Substitutions in a nanobody against a bacterial UPF0225 protein

The target, UPF0225 protein A2512_02655: MSKKEKVGLCPCGTGLKFAECCGPFLEGSQLAPTAEALMRSRYTAFAVQNVPYLLRSWHRRTRPADLDLDDQAGFVWHGIEVLETEGGGQGEQNGVVEFAANFSGHGQEHRLHERAQFVCEEGQWLYVDGKVNPGRVPVTSEKIGRNEPCPCGSGKKYKKCCQPG

The starting nanobody: QVQLVESGGGLVQAGGSLRLSCGASGTTDRFILMGWYRQASGKQRELVASILFDGSTNYADSVKGRFTISRDNAKNTVYLQMNSLKPEDTAVYYCKATEGLFHSDYAYWGQGTQVTVSS

Co-folded model of the target and the binder:
């Protein structure tokens, strides 16, 4: 089904238009250059129910034989917050992205935390697998700027002192 | 090796009730989304009801008010209470459970249990 709603902002929450964010990846004109870019594109694909993109961006070792998203059809996706990355940069071959996904479903608001693993094979980032913990609310310090003084009183910049990983 | 096993199906008269259960083994992880689908002979499989990890529920219009989905997270079990059954509810009922919305083993399916409602 073609959804004209896709012309607006990208569901992944970057604030960019779909065509300038995940659109080229979903349509296949570009490959995601990093694990994070792939993860955002897969989130967008779940939000717009683009099953073919989800399957072809899934590593063959872990790819499901089919993918039925009917039980998510009524969800409204409000974007993701990337909490941490480990590797996954351009030119690298392995990556981990830890994120929180926000959505409305079943008449309530939800936030899920996932740690997802990716590999790059022949220039293509692929999703391998992940772990979800709905009872774990992320406790991150994203409100303190990296170059601001650390709240512990050390005199160091936050990024050089108490900023996680 | 996650396995889902449905039980509780059978033959029942119209207006009667059945309770389906679906237990999971092979994992200690809590499922994010669990649900029941059904497939009548010669028809496409359809979603009947689903339940998220926090207990919030959704139902197909055809079963609202008659069916109730619930879950027991400690047992990794989902239930479907089916009341006021009608002949059109006749189908094989399948349990589905997912460990996440984006997880690589996105969904596990049970083998199905037959529900037959006679007029």
């Amino acid at each position: 089904m073609s959804k004209k709603e896709k012309v607006g902002l990208c569901p992944c929450g970057t604030g960019l238009k779909f065509a300038e964010c995940c659109g080229p990846f979903l349509e296949g004109s570009q490959l995601a250059p990093t694990a994070e870019a792939l993860m955002r594109s897969r989130y967008t694909a779940f939000a717009v129910q683009n099953v073919p993109y989800l399957l072809r961006s899934w590593h063959r070792r872990t790819r499901p034989a089919d993918l039925d998203l009917d039980d998510q059809a009524g969800f409204v996706w409000h974007g993701i917050e990337v909490l941490e990355t480990e590797g996954g940069g351009q030119g690298e071959q392995n990556g981990v992205v830890e994120f929180a996904a926000n959505f409305s479903g079943h008449g309530q608001e939800h936030r899920l935390h996932e740690r997802a693993q990716f590999v790059c094979e022949e220039g293509q980032w692929l999703y391998v697998d992940g772990k979800v913990n709905p009872g774990r609310v992320p406790v991150t310090s994203e409100k303190i700027g990296r170059n601001e003084p650390c709240p512990c009183g050390s005199g160091k910049k936050y990024k050089k002192c108490c900023q996680p990983g | 090796q996650v396995q889902l096993v449905e039980s509780g199906g059978g033959l029942v008269q119209a207006g009667g009730s059945l309770r389906l259960s679906c237990g999971a083994s092979g994992t200690t992880d809590r499922f994010i989304l669990m649900g029941w689908y059904r497939q009548a002979s010669g028809k496409q499989r359809e979603l009947v009801a689903s339940i998220l990890f926090d207990g919030s529920t959704n139902y197909a219009d055809s079963v609202k008010g008659r069916f109730t989905i619930s879950r027991d997270n400690a047992k990794n079990t989902v239930y479907l209470q089916m009341n006021s059954l009608k002949p059109e509810d006749t189908a094989v009922y399948y349990c589905k459970a997912t460990e996440g919305l984006f997880h690589s083993d996105y969904a596990y399916w049970g083998q199905g249990t037959q529900v037959t409602v006679s007029s």

The site on the target includes an aromatic-rich surface (Y43, F46, F75, W77, F99, F103), an acidic stretch (D68, D71), two histidines (H106, H110) and a strand carrying Y127 to V132. Numbering runs sequentially along each chain and follows no antibody scheme. All structures and outcomes come from computation, and none has been confirmed by experiment. Each variant is made from, and compared with, the best binder so far, called the template.

Q: Is predicted binding better after F53W, H103N, D105Q and Y106H, or not?

A: Better, yes. In CDR2, the larger W53 keeps the contacts with target L112 and P134 and adds F103 and H110. In CDR3, N103 leaves target G130 to hydrogen bond with R42, while Q105 lies against target F46, W58 and L67, where the aspartate only grazed T62. Binder H106 trades the tyrosine's contacts with target L67, L69 and Q72 for a hydrogen bond to D129. Broader packing plausibly helps, though no single substitution can be credited. All four enter the template.

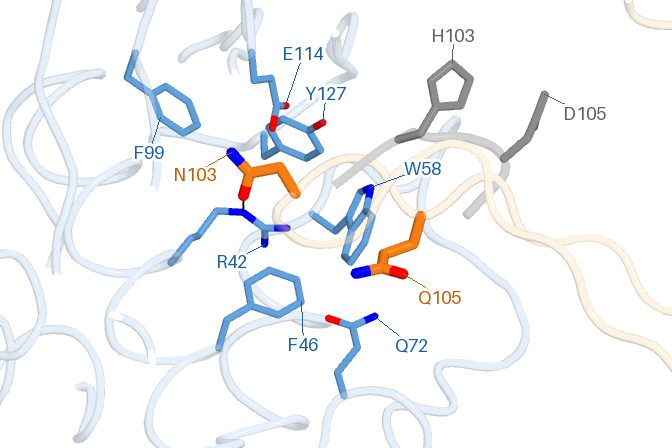
H103N and D105Q, with old side chains overlaid in gray, new ones in orange, and target residues including R42, F46 and W58 in blue. In every panel, a dashed line is a polar contact in that particular model; some don't hold up in repeat predictions, and the text doesn't count them.

Q: Does the R30I, S104G variant weaken or strengthen the modelled association with the target?

A: It does neither. In CDR1, I30 brushes target V137, where arginine had no lasting partner. In CDR3, G104 gives up the serine's hydrogen bonds to target Y127 and G130, and neighbouring Q105 loses some packing. New contacts with target V137 and E142 may offset these losses. The template stays.

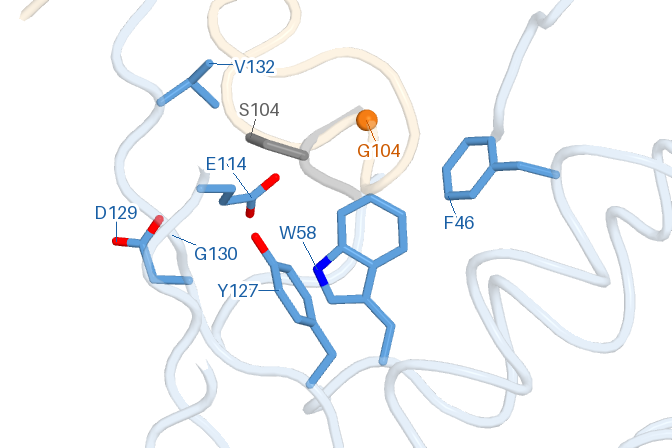
S104G near target W58, Y127 and G130.

Q: How do L52F and G100D change predicted binding?

A: They erode it. In CDR2, F52 gains target F103 and G105 but lets go of H106. In CDR3, D100 puts a negative charge near target E114. The binder shifts, and its W53 loses target F103, H110 and L112. Charge repulsion, crowding by the new ring, or both could be responsible, and neither substitution is kept.

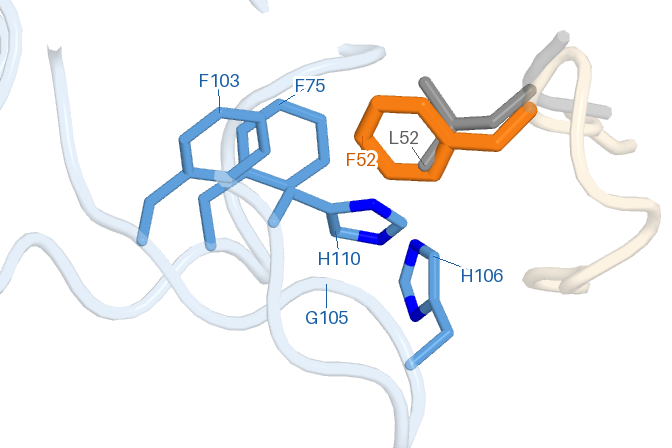
L52F among target F75, F103, H106 and H110.

Q: Do L33R and I51L favour or disfavour binding in the prediction?

A: They disfavour it. In CDR1, R33 forms a salt bridge with target D71, against which leucine simply rested. That looks attractive, but binder K96 loses its own salt bridge to D71, and framework Y37 loses its hydrogen bonds there. The arginine may displace existing partners. Binder position 51 only skims target H106 with either side chain. The template is retained.

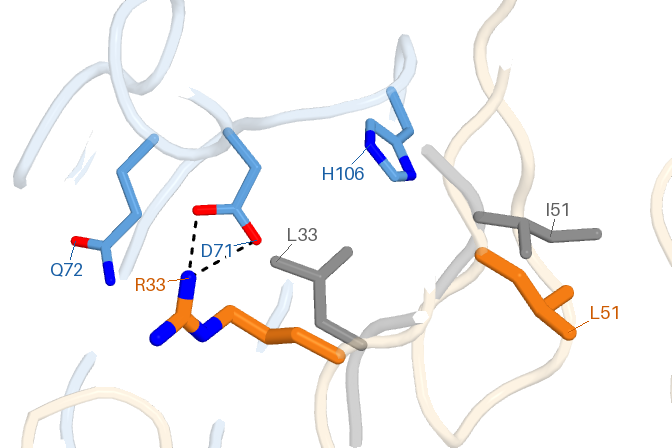
L33R and I51L with target D71, Q72 and H106.

Q: Is any binding benefit expected from S104P and Q105N?

A: No benefit, no harm. In CDR3, P104 loses the serine's hydrogen bonds but takes over the packing against target F46, W58 and L67 that Q105 supplied. The shorter N105 still touches target W58 and hydrogen bonds to D129. The loop seems to cover much the same surface with different residues, and the template is unchanged.

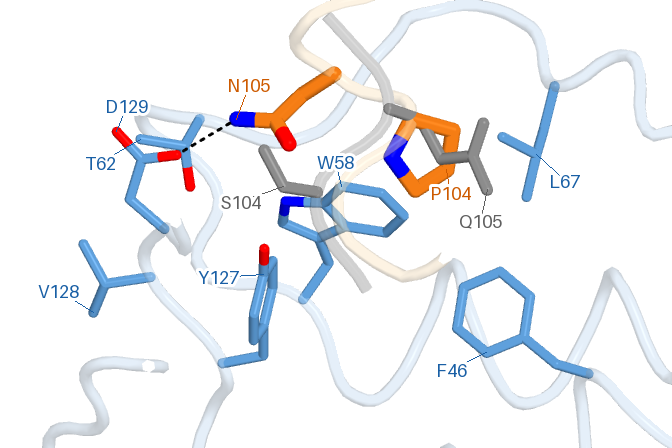
S104P and Q105N beside target F46, W58, L67 and D129.

Q: With L52F, S56D, G100R and F102Y, is the predicted binder better, worse or equivalent?

A: Far worse. No reliable placement on the target emerges, so the new contacts cannot be described. In the template, F102 sits among target Y43, F46, W77 and F99, L52 and S56 lie against target H106, and G100 grazes V132. Adding bulk or charge at all four places may be more than the interface can accommodate, but the cause cannot be assigned. All are dropped.

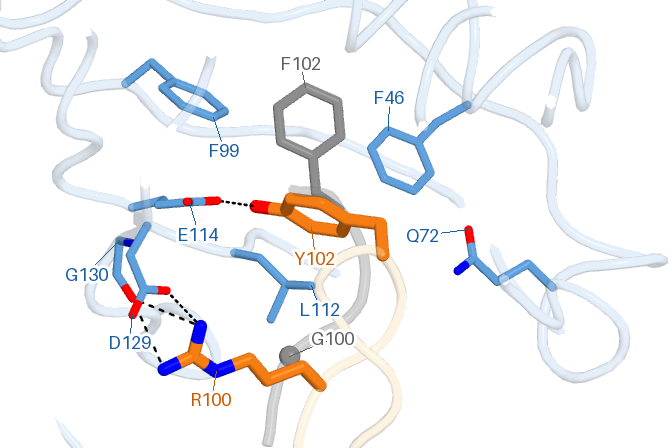
F102Y and G100R with target F46, F99, E114 and D129.

Q: Is modelled binding better after L33T and N103Q, or not?

A: It is worse. The smaller T33 hardly reaches target D71, binder Y37 loses its hydrogen bonds to that residue, and K96 replaces R45 as the salt-bridge partner of target D68. Binder Q103 preserves the hydrogen bond to target R42 and adds contact with F99. The losses cluster at the acidic stretch, which suggests, without proving, that L33T is the costlier change. The template stands.

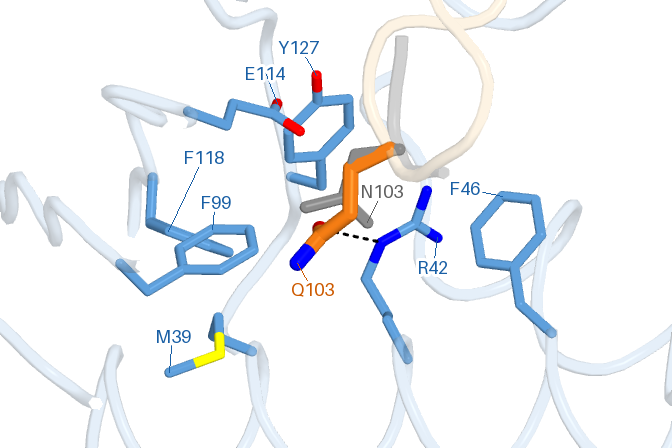
N103Q near target R42, F99 and Y127.

Q: Does the L33M, T57L, N103G, S104F variant weaken or strengthen the predicted association?

A: It weakens it greatly. Binder M33 still lies on target D71, and position 57 remains marginal. CDR3 changes more: G103 has no side chain to bond with target R42, and bulky F104 exchanges the serine's hydrogen bonds for contact with target F46 and Q72. The binder moves, breaking the salt bridge from its R45 to target D68. The remodelled loop probably fits poorly, and nothing is carried forward.

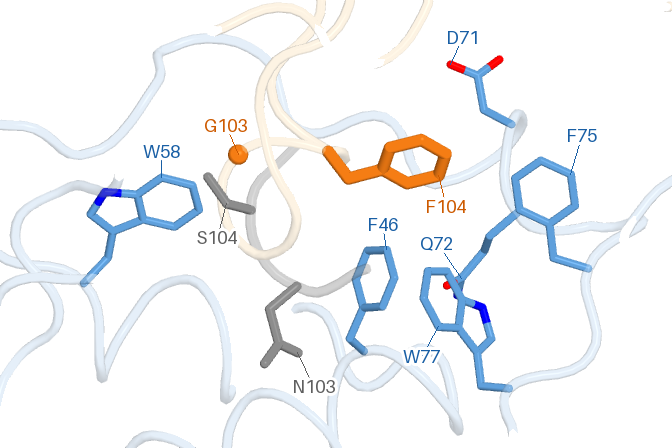
S104F and N103G, with the old binder overlaid, near target F46, W58 and Q72.

Q: Is there any computed binding benefit from L33N and N103K?

A: None; the pair is a large liability. Binder N33 hydrogen bonds to target D71, and K103 leaves target R42 for a salt bridge with D129. Meanwhile, framework Y37 and R45 lose their bonds to target D71 and D68. Polar groups must shed water to pair up, so the new bonds may not repay the lost ones. The template stays.

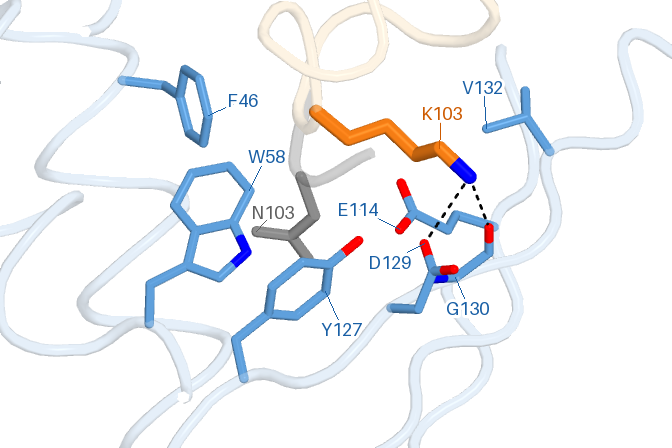
N103K beside target E114, Y127, D129 and G130.

Q: Do L33I, N58R, F102N and N103R give a better, worse or equivalent binder?

A: A far worse one, by prediction. Binder N102 abandons target Y43, F46, W77 and F99 for R42 and Y127, while R103 moves to target G130. Binder I33 and R58 keep their predecessors' partners, but the nanobody shifts and its L52 loses target F75. Removing a ring from an aromatic pocket is a likely cost, although four simultaneous changes leave that uncertain. None is kept.

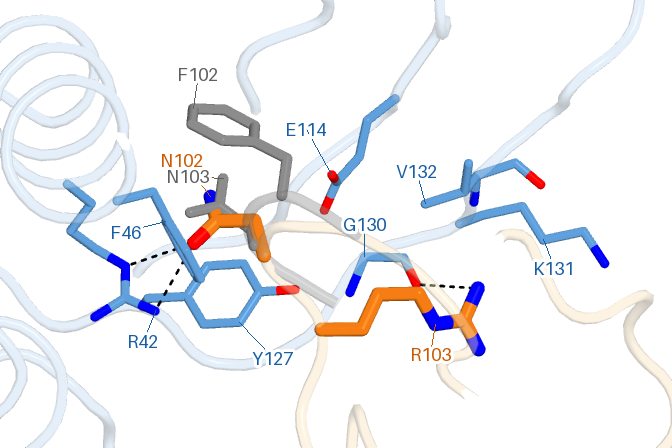
F102N and N103R with target R42, F46, Y127 and G130.

Q: Is predicted binding better after R30I and E99L, or not?

A: Better, yes. Binder I30 settles on target V137, a hydrophobic match that arginine did not offer, and framework N73 gains hydrogen bonds to the backbone of target P138 and V139. Some bonds disappear, including those from binder Y37 to the target D71 side chain and from N103 to target R42, so neither seems essential. Binder position 99 only grazes target V132 before and after. Since R30I brings no gain alongside S104G, E99L may contribute, but its contacts do not show how. Both join the template.

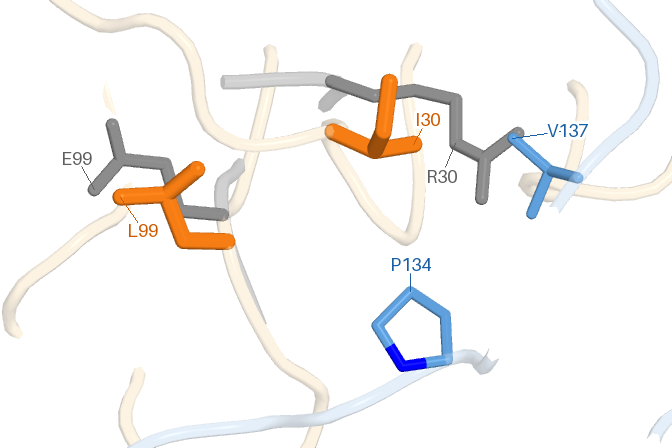
R30I and E99L with target P134 and V137.

Q: Does the I30M, N103L variant weaken or strengthen the computed association?

A: It weakens it. Binder L103 lies against target M39, R42, F99, E114 and Y127, a wider surface than asparagine covered, but loses the hydrogen bond to G130. The binder shifts, M30 touches target P134 instead of V137, and N73 loses its bonds to the target backbone. Richer packing in one place apparently comes at the expense of another. The template is retained.

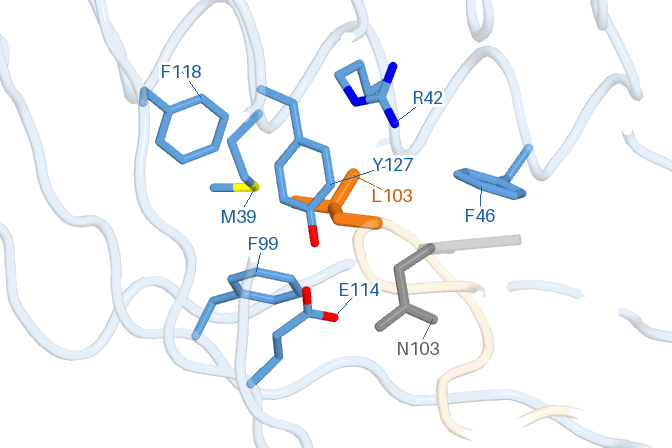
N103L, with the old binder overlaid, among target M39, R42, F99 and Y127.

Q: How do T98S and S104G change modelled binding?

A: They boost it. Binder position 98 has no persistent target contact in either form, and G104 only brushes target W58, P64 and L67, where serine rested on W58. Binder K96 gains a salt bridge to target D68. The direct contacts explain little; smaller residues may let CDR3 settle differently. S104G also appears in an earlier neutral variant, so it cannot take the credit alone. Both substitutions enter the template.

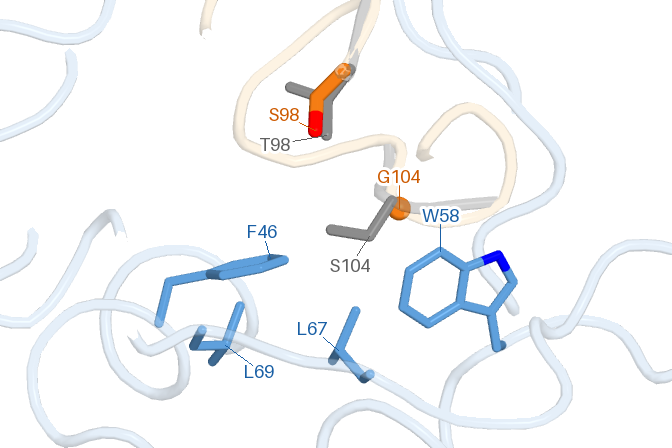
S104G and T98S with target F46, W58, L67 and L69.

Q: Do L52Y and S56G favour or disfavour predicted binding?

A: They disfavour it. In CDR2, Y52 gains target F103 but loses H106, and G56 moves its backbone hydrogen bond from target H106 to Q108. Binder S50 also loses its bond to that histidine, although N58 gains one. A looser hold around target H106 is a plausible cause. The template stands.

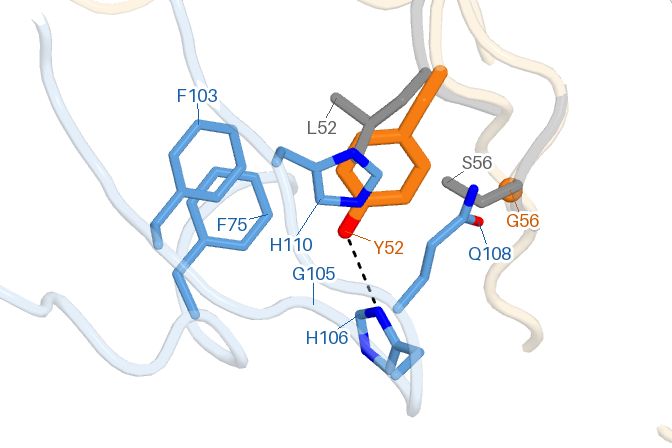
L52Y and S56G beside target F103, H106, Q108 and H110.

Q: Is any binding benefit predicted from S56G and Q105F?

A: None; they are a serious liability. Binder Q105 hydrogen bonds to target W58, D129 and the backbone of V128. Phenylalanine cannot make those side-chain bonds and only skims W58 and Y127. Binder G56 again switches to target Q108. The larger drop than in the previous variant, which shares S56G, points toward the lost amide. Neither substitution is kept.

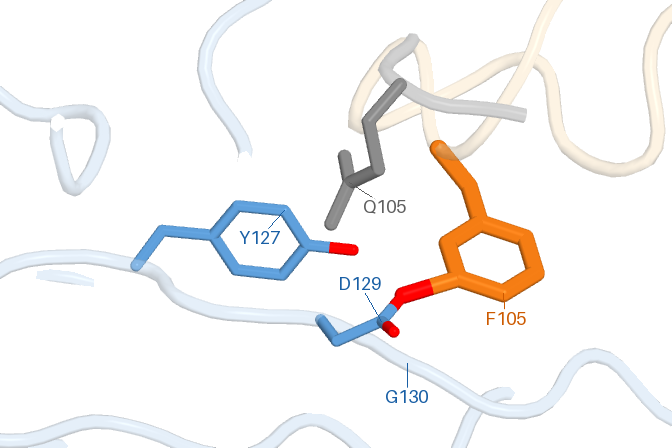
Q105F, with the old binder overlaid, near target Y127, D129 and G130.

Q: With L33D and F102Y, is the modelled binder better, worse or equivalent?

A: Far worse. Binder D33 loses contact with target D71, as might be expected of two like charges. Y102 stays among target F46, W77 and F99, but loses Y43 and reaches L112 and E114. Binder L47, L52 and S56 also shed contacts. Either the acid or the added hydroxyl could be disruptive, and the template is unchanged.

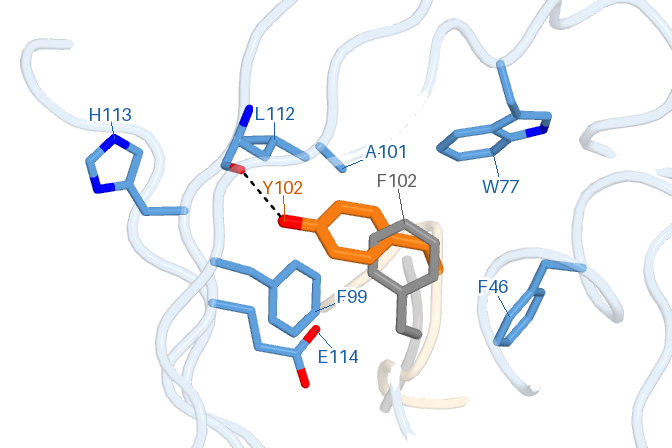
F102Y among target F46, W77, F99 and E114.

Q: Is computed binding better after I30E, I51F, L52M and F102N, or not?

A: It is much worse. Binder N102 still touches target Y43, F46 and W77 but no longer reaches F99 or A101. E30 leaves target V137 for P134, and framework R71 loses hydrogen bonds to target T140 and S141. Binder F51 stays peripheral, while M52 retains the leucine's partners. Putting polar residues at two hydrophobic contacts is the likeliest explanation. The template stays.

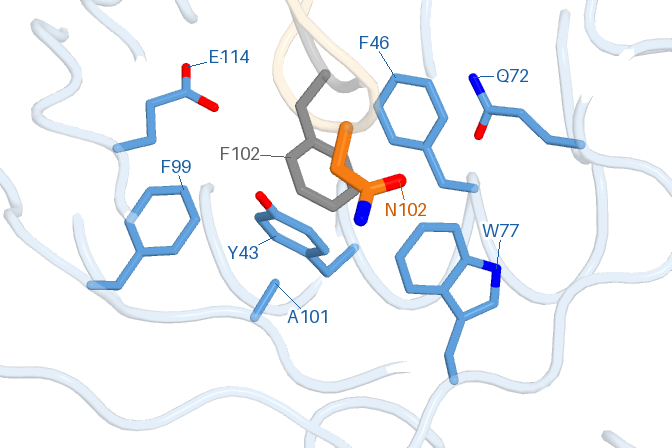
F102N with target Y43, F46, W77, F99 and A101.

Q: Does the I32F, T57M variant weaken or strengthen the predicted association?

A: It weakens it sharply. In CDR1, F32 keeps target L112 and V132 but exchanges P134 for F103. The binder shifts, its W53 also loses target P134, and K96 loses the salt bridge to target D68. A new backbone hydrogen bond from binder M57 to target H106 does not compensate. The ring may be too large for the space that isoleucine fills. Neither change is kept.

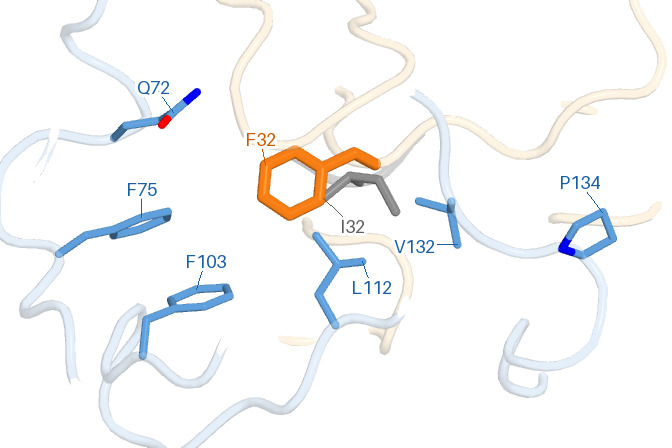
I32F near target F103, L112, V132 and P134.

The best design carries R30I, F53W, T98S, E99L, H103N, S104G, D105Q and Y106H. It is predicted to bind far better than the starting nanobody, with a confidently modelled interface.

Its sequence: QVQLVESGGGLVQAGGSLRLSCGASGTTDIFILMGWYRQASGKQRELVASILWDGSTNYADSVKGRFTISRDNAKNTVYLQMNSLKPEDTAVYYCKASLGLFNGQHAYWGQGTQVTVSS

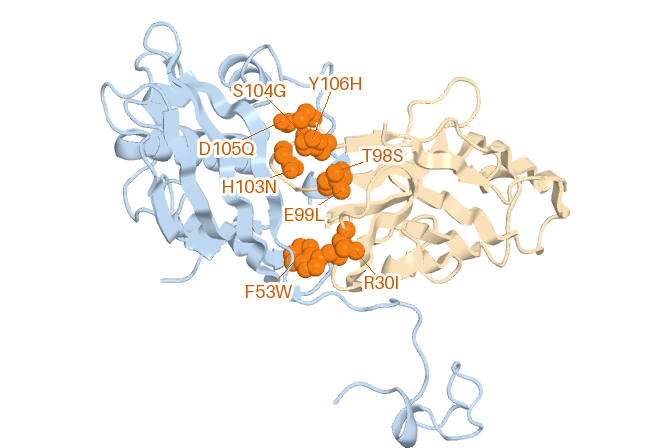
The final complex, with the target in pale blue, the binder in pale orange, and side chains that differ from the start as orange spheres.

The predictions favour a hydrophobic centre: binder F102 among target Y43, F46, W77 and F99, binder L101 against target F75 and W77, and binder W53 spanning target F103, H110, L112 and P134. Around it they favour medium-sized aliphatic side chains, with binder I30 on target V137, I32 on L112 and P134, L33 on D71, and L52 on F75 and the histidines.

At the polar contacts, they favour amides at binder positions 103 and 105, which bond to the target strand around D129 and G130, with a small residue such as glycine between them. Binder R45 and K96 supply positive charge to the target's acidic stretch, S50 and S56 bond to target H106, and framework R71 and N73 hold the target loop from P138 to S141.

Because substitutions always come in groups here, each preference is an inference. On that footing, the predictions argue against aromatic rings at binder positions 32, 52, 104 and 105, charge at 100, and replacing L33, F102 or N103. They also caution against gaining a salt bridge or extra packing at the price of contacts elsewhere in the interface.